Client: The target is a DUF1344 domain-containing protein from Phyllobacteriaceae: MRKYIAATAIVLALASVNGAFAKDLKATVKKVDALTSSVTLDSGQTVKLPAGVKAASLKAGDKVLVTYSTDAAGKTTVQSIKPSK

The starting nanobody, numbered sequentially, is: QVQLVESGGGLVQPGGSLRLSCAASGSISRFSVRGWYRQAPGKQRELVAHITYDGDAKYADSVKGRFTISRDNAKNTVYLQMNSLKPEDTAVYYCNEERFPPGPAGPGELNVYDSWGQGTQVTVSS

In silico complex, binder last:
């Protein structure tokens, strides 16, 4: 590809690292939609809850740590959403 | 738009120290994740360390105990203190900022918008 480097950080090999070096985002839950199994964060982004995370375990106002990683193709995937301080 | 400018690279002997700085222009985001990556000749770029807005940091195993990432939100600047440097730390170091725009992400996904600096060379050689 040309110079859009900045576009995706197709930092290929490290994006494949299986969770051991995943990144974290701290956020506050703005709302939970149990019907779609999704949560809206105070950033305004709505994310689908990962498998095994029940919507009932989260509520508006909860502080959460969103763990994510980016693969070689530039796709960023949520690994977990857990309570945080 | 955000522009990221690295500084502080240079030539240092094994065992030495360097401190990299990454100043960002533009407004700061409370939802940003800042980080340092490095790319050695002939190798893929790798994540070295990242830090949340609140100061929570993580490190690659290869640098734990030797490198420290920190941020000064008042100056919109992120630092990488590199101690006990080794020849294998030789690389171009890039700073990065990820932002998380509003709106729906796809299933299992997180939307991320990246900004990158131009890089600063670190050379560890006797």
């Amino acid at each position: 590809m040309r110079k859009y480097i900045a576009a995706t950080a197709i930092v290929l090999a490290l994006a494949s690292v299986n969770g051991a070096f995943a990144k974290d985002l701290k956020a506050t839950v703005k709302k939970v939609d149990a019907l779609t199994s999704s949560v809206t964060l105070d950033s305004g982004q709505t994310v689908k809850l990962p498998a095994g995370v029940k919507a009932a375990s989260l509520k508006a106002g909860d502080k959460v740590l969103v763990t994510y990683s980016t693969d070689a193709a530039g796709k960023t995937t949520v690994q977990s959403i857990k309570p945080s301080k | 738009q955000v522009q990221l400018v690295e500084s502080g690279g240079g030539l240092v002997q094994p065992g030495g120290s360097l401190r990299l700085s990454c100043a960002a222009s533009g407004s700061i985001s409370r939802f940003s994740v800042r980080g340092w990556y490095r790319q050695a000749p002939g190798k893929q770029r790798e994540l070295v360390a990242h830090i949340t807005y609140d100061g929570d940091a993580k490190y690659a195993d290869s640098v734990k105990g030797r490198f420290t990432i920190s941020r000064d939100n008042a100056k919109n600047t992120v630092y990488l203190q590199m101690n006990s440097l080794k020849p294998e730390d030789t690389a171009v170091y890039y700073c990065n900022e990820e932002r998380f725009p509003p709106g729906p992400a796809g299933p299992g996904e997180l939307n991320v918008y990246d900004s990158w600096g131009q890089g600063t060379q670190v050379t560890v050689s006797s």

Consultant: All structures and binding effects here are model predictions, so experiments could show something different.

Client: Is the candidate with Lys58Val and Glu98Leu worth pursuing?

Consultant: No, it is predicted to bind far worse, with no reliable pose. In the starting design, CDR2's Lys58 forms a salt bridge with target Asp24, and CDR3's Glu98 forms one with target Lys23. Hydrophobic replacements can make neither.

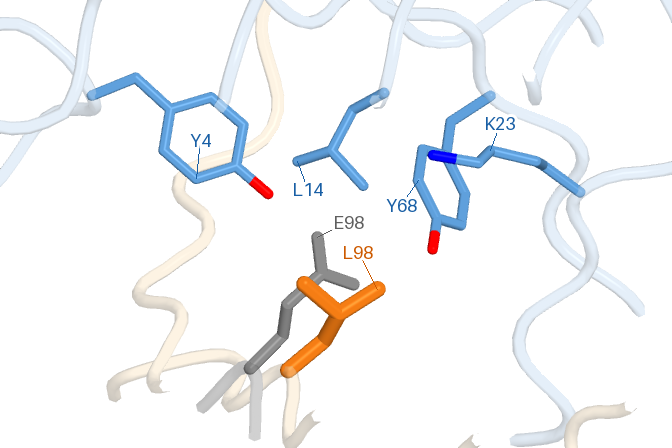
Glu98Leu near target Lys23 and Tyr68, with old side chains gray, new ones orange and target residues blue. The close-ups each come from a single predicted structure, whose polar contacts are dashed; the text follows the consensus of the predictions, so the two can differ.

Client: True or false: with Phe100Trp and Gly108Met in CDR3, the nanobody binds less well than the starting design.

Consultant: True, predicted binding falls. Trp100 keeps phenylalanine's contacts with target Leu25 and Tyr68 and reaches further, but Met108 loses glycine's backbone hydrogen bond to target Val78. The added contacts may not repay that loss.

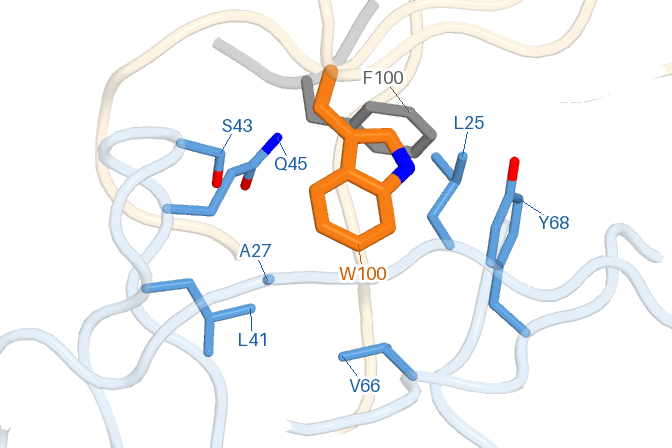
Phe100Trp among target Leu25, Leu41, Val66 and Tyr68.

Client: I'm tempted to drop Phe31Leu with Val112Tyr. Would I miss a better binder?

Consultant: Yes, it is predicted to bind better and becomes the best design so far. CDR1's Leu31 stays against target Asp42 and Ser43 and adds hydrophobic contact with Leu25 and Ala27. CDR3's Tyr112 stays against target Thr76 and gains a hydrogen bond to Gly74's backbone. Either could be responsible.

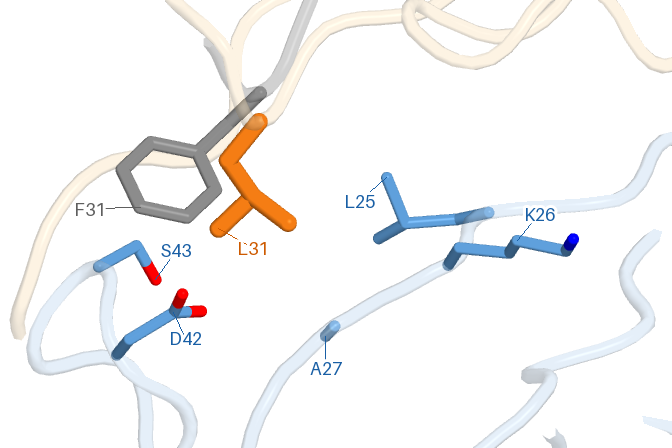
Phe31Leu beside target Leu25, Ala27, Asp42 and Ser43.

Client: If His50Tyr and Tyr112Thr were the only differences from that design, would binding stay the same?

Consultant: No, it is expected to decrease. CDR2's Tyr50 rests on target Phe21 and Lys23, as histidine does, and adds a hydrogen bond to Asp24's backbone. However, the shorter Thr112 loses the bond to target Gly74, and binder Val33 leaves target Leu25.

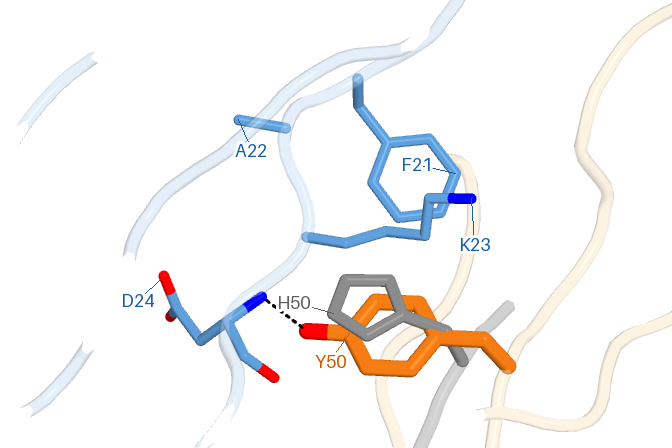
His50Tyr near target Phe21, Lys23 and Asp24.

Client: Is Asp54Ala with Leu110Ile worth pursuing?

Consultant: No, predicted binding is much weaker. Alanine removes a CDR2 negative charge beside target Lys26. In CDR3, Ile110 still meets target Tyr68 but loses leucine's backbone hydrogen bond to Thr76, perhaps because it branches closer to the main chain.

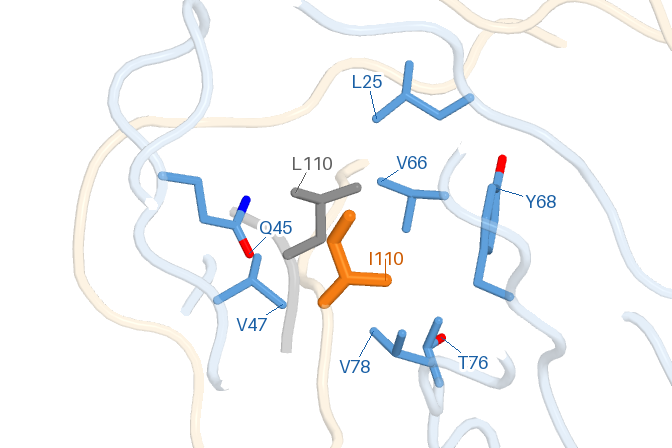
Leu110Ile near target Val47, Tyr68, Thr76 and Val78.

Client: True or false: Pro101Leu with Gly103Phe in CDR3 binds less well than the best design so far.

Consultant: True, far less well in the prediction, which finds no dependable pose. Pro101's backbone normally hydrogen-bonds to target Gln45, and Gly103's to Gly44 and Thr46. Those bonds may need proline's rigidity, glycine's unusual backbone angles, or both.

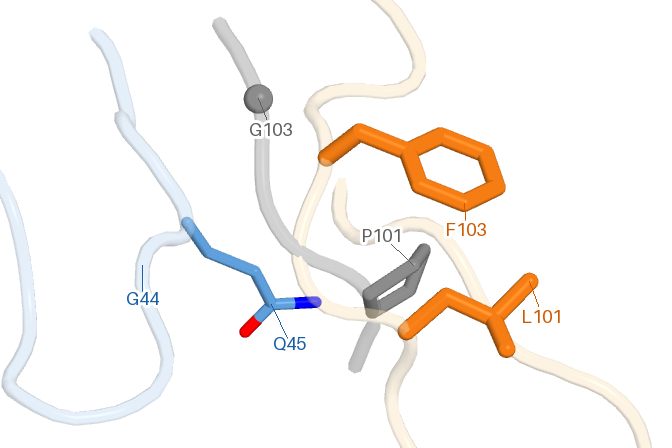
Gly103Phe and Pro101Leu beside target Gly44 and Gln45.

Client: Would dropping Pro102Gln with Glu109Thr, both in CDR3, cost me a better binder?

Consultant: No, modelled binding declines sharply and the pose shifts. Position 102 moves from target Gly44 to Ser43, while Thr109 settles against target Thr76, which glutamate only grazes. Binder Gly103 loses both backbone bonds, suggesting a displaced loop.

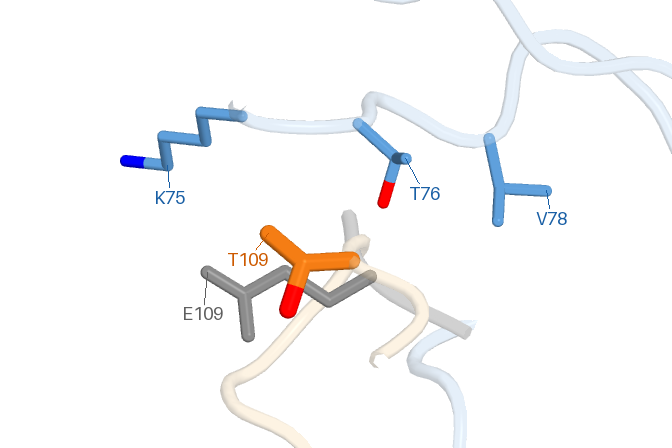
Glu109Thr near target Lys75, Thr76 and Val78.

Client: With only Gly106Arg and Leu110Gln, would binding stay the same?

Consultant: No, it is predicted to plunge, leaving no trustworthy pose. In CDR3, Gly106 lies near target Lys48, which could repel arginine. Leu110 rests on target Tyr68, where polar glutamine is probably a poorer partner.

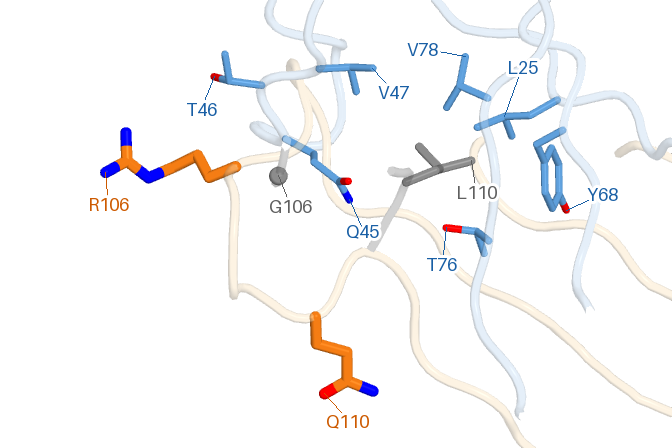
Leu110Gln and Gly106Arg laid onto the earlier pose, near target Val47, Tyr68 and Thr76.

Client: Is Pro101Ala with Gly103Lys worth pursuing?

Consultant: No, its computed binding is far worse. Both positions lose their backbone bonds to the target's Gly44–Thr46 stretch, and binder Pro102 leaves target Gly44. This again suggests that the loop's shape matters.

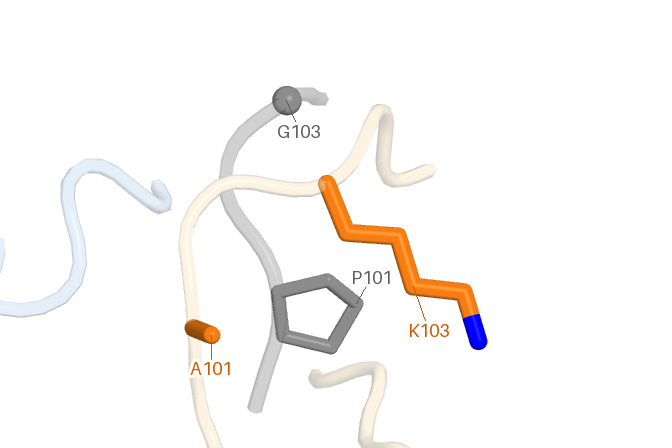
Gly103Lys and Pro101Ala, with the old binder laid onto the new pose and no target residue close enough to draw.

Client: True or false: Leu31Gln with Pro101Leu weakens binding.

Consultant: True, severely according to the prediction, and the pose is uncertain. Glutamine puts a polar group where leucine meets target Leu25 and Ala27. However, replacing Pro101 could be enough to disturb its bond to target Gln45.

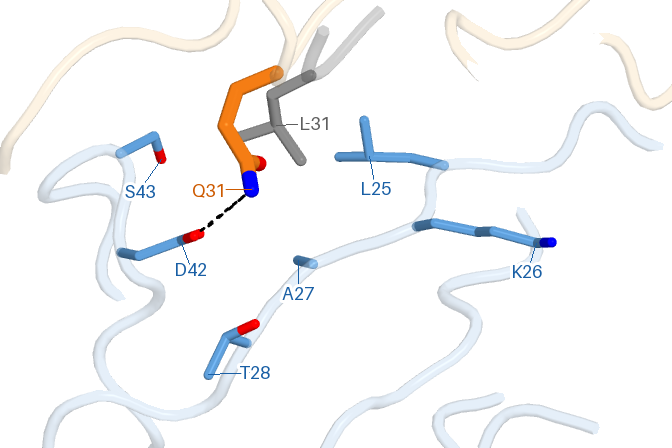
Leu31Gln near target Leu25, Ala27, Asp42 and Ser43.

Client: I'm tempted to drop Asp54Gly with Asn111Ser. Would I miss an improvement?

Consultant: No, expected binding falls a long way. Gly54 gives up aspartate's contact with target Lys26. CDR3's Ser111 keeps the backbone bond to target Gln45 but, being smaller than asparagine, no longer packs against it.

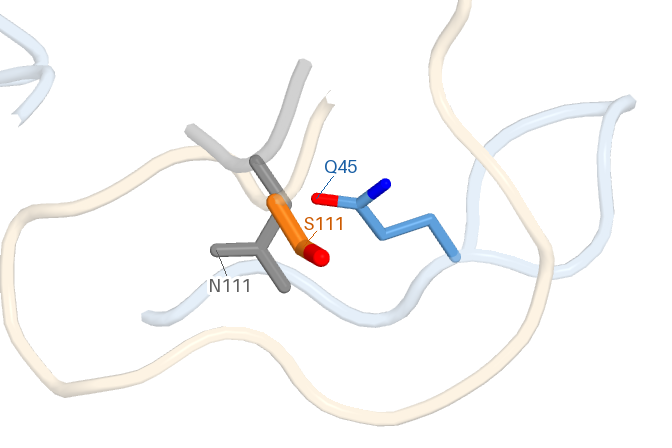
Asn111Ser beside target Gln45.

Client: Would binding stay the same with only Asp56Asn and Pro102Gln?

Consultant: No, a large decrease is predicted, with no convincing pose. Neutral asparagine cannot keep CDR2's salt bridge from Asp56 to target Lys26. Glutamine also removes the rigid proline lying against target Gly44.

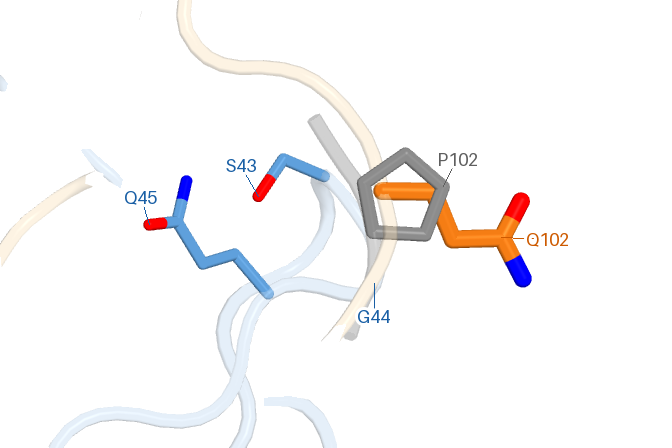
Pro102Gln near target Ser43, Gly44 and Gln45.

Client: Is Lys58Arg with Tyr112Val worth pursuing?

Consultant: Yes, it is predicted to bind better and becomes the best design so far. Arg58 keeps lysine's salt bridge with target Asp24 and its contact with Phe21. Restoring Val112 sacrifices the bond to target Gly74, so that bond appears dispensable. Binder Glu98 regains packing on target Tyr68, and binder Leu110 pairs backbones with target Thr76, which may help.

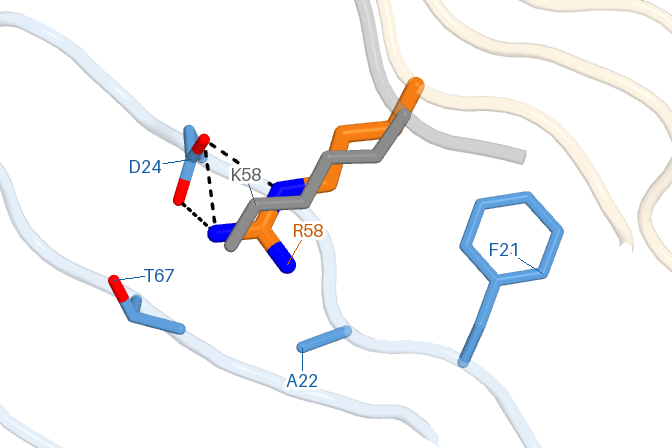
Lys58Arg near target Phe21, Ala22 and Asp24.

Client: True or false: Pro102Ser with Gly103Asn binds less well than this design.

Consultant: True, predicted binding is much poorer. Ser102 still touches target Gly44, but Asn103 loses glycine's backbone bonds to Gly44 and Thr46. There may be little room for a side chain at 103.

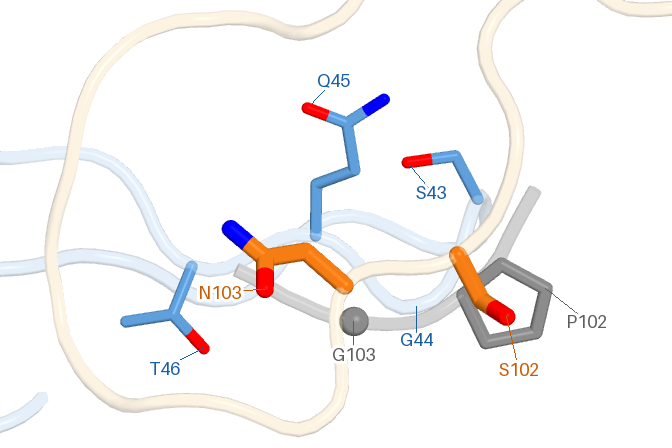
Pro102Ser and Gly103Asn beside target Gly44, Gln45 and Thr46.

Client: Would dropping Tyr59His with Gly103Asn mean missing a better binder?

Consultant: No, modelled binding declines steeply. CDR2's position 59 only brushes target Phe21 with either residue. Asn103 again loses both backbone bonds, and binder Ala105 loses its bond to target Thr46, making Gly103Asn the likelier cause.

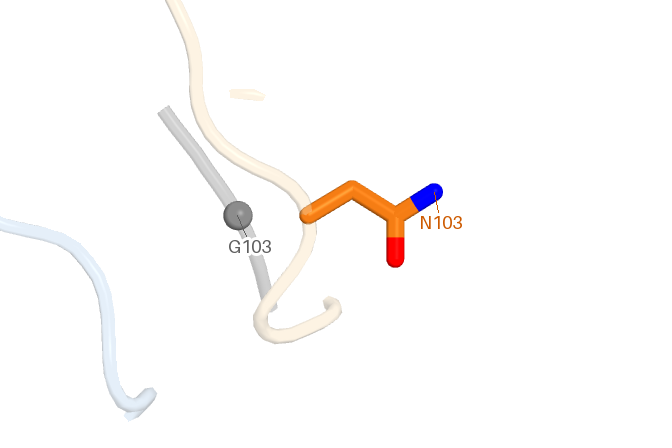
Gly103Asn, with the old binder laid onto the new pose and no target residue close enough to draw.

Client: If Val33Asn and Thr52Asn were the only differences, would binding stay the same?

Consultant: No, it is predicted to increase, making this the best design so far. CDR1's Asn33 trades valine's packing on target Leu25 for hydrogen bonds to Tyr68 and Asp24's backbone. Binder His50 also bonds to target Tyr68, while CDR2's Asn52 loses threonine's packing on target Asp24. The new polar network plausibly explains the gain, though neither mutation appears alone.

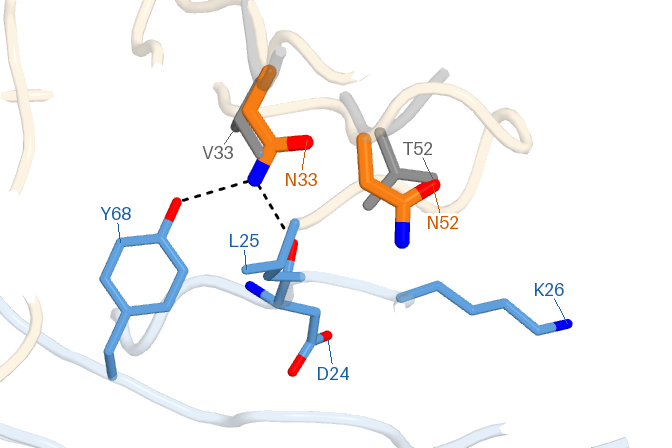
Val33Asn and Thr52Asn near target Asp24, Leu25 and Tyr68, with the old binder laid onto the new pose.

Client: Is Tyr59Glu with Glu109Arg worth pursuing?

Consultant: Not for binding, which is predicted to stay about the same, so neither mutation is kept. Position 59 remains peripheral. Arg109 touches target Lys75, as glutamate does, and its new hydrogen bond to Thr76's backbone may offset the like-charge repulsion.

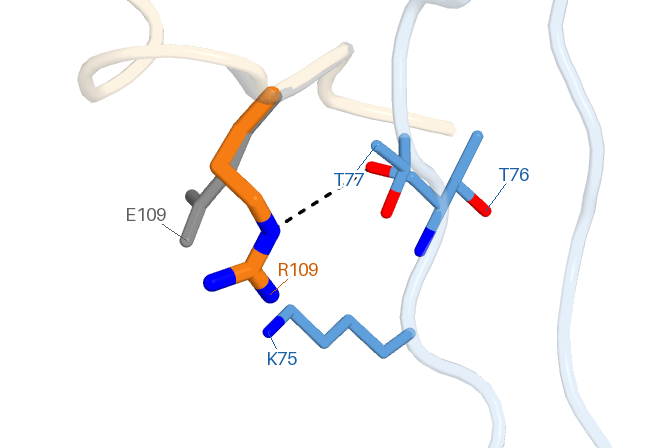
Glu109Arg near target Lys75 and Thr76.

Client: True or false: Phe100Leu with Leu110His binds less well than the best design so far.

Consultant: True, far less well in the prediction, with no credible pose. Phe100 covers target Leu25 and Tyr68, while Leu110 covers target Tyr68 and Thr76. A smaller residue at 100 and a polar one at 110 probably weaken this hydrophobic cluster.

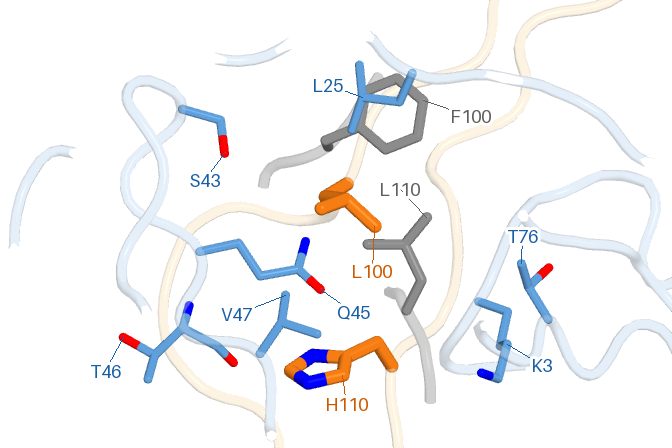
Leu110His and Phe100Leu laid onto the earlier pose, near target Leu25, Val47 and Thr76.

Client: Which design comes out best overall?

Consultant: The one carrying Phe31Leu, Val33Asn, Thr52Asn and Lys58Arg. It has a confidently modelled interface and is predicted to bind far better than the start.

Its sequence is: QVQLVESGGGLVQPGGSLRLSCAASGSISRLSNRGWYRQAPGKQRELVAHINYDGDARYADSVKGRFTISRDNAKNTVYLQMNSLKPEDTAVYYCNEERFPPGPAGPGELNVYDSWGQGTQVTVSS

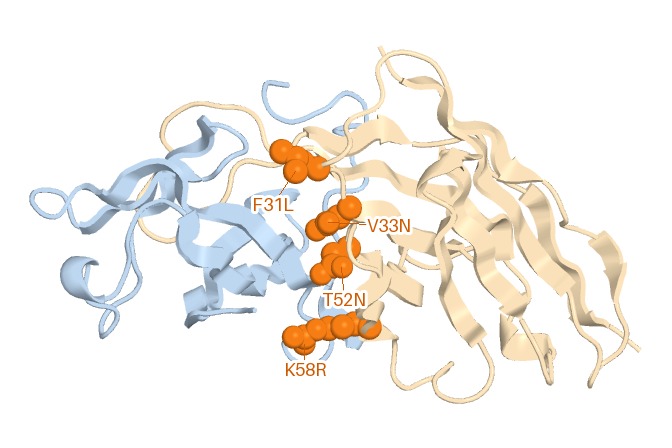
The final complex, with the target pale blue, the binder pale orange and side chains differing from the start as orange spheres.

Client: What does this target want from a binder?

Consultant: The predictions favor a CDR3 that hydrogen-bonds through its backbone to target Gly44–Thr46, Thr76 and Val78, with Pro101, Pro102, Gly103 and Gly108 retained. They favor hydrophobic Phe100 and Leu110 against target Tyr68, with polar Asn33 and His50 bonding to it, and leucine at 31 beside target Asp42 and Ser43.

They also favor complementary charges: binder Glu98 for target Lys23, Arg58 for target Asp24, and Asp54 and Asp56 near target Lys26. Binder positions 59 and 109 look more tolerant.

Because mutations come in pairs, these individual preferences are inferences. The predictions argue against neutralizing those charges, making 110 polar, replacing the loop's prolines at 101 and 102, or putting a side chain at 103.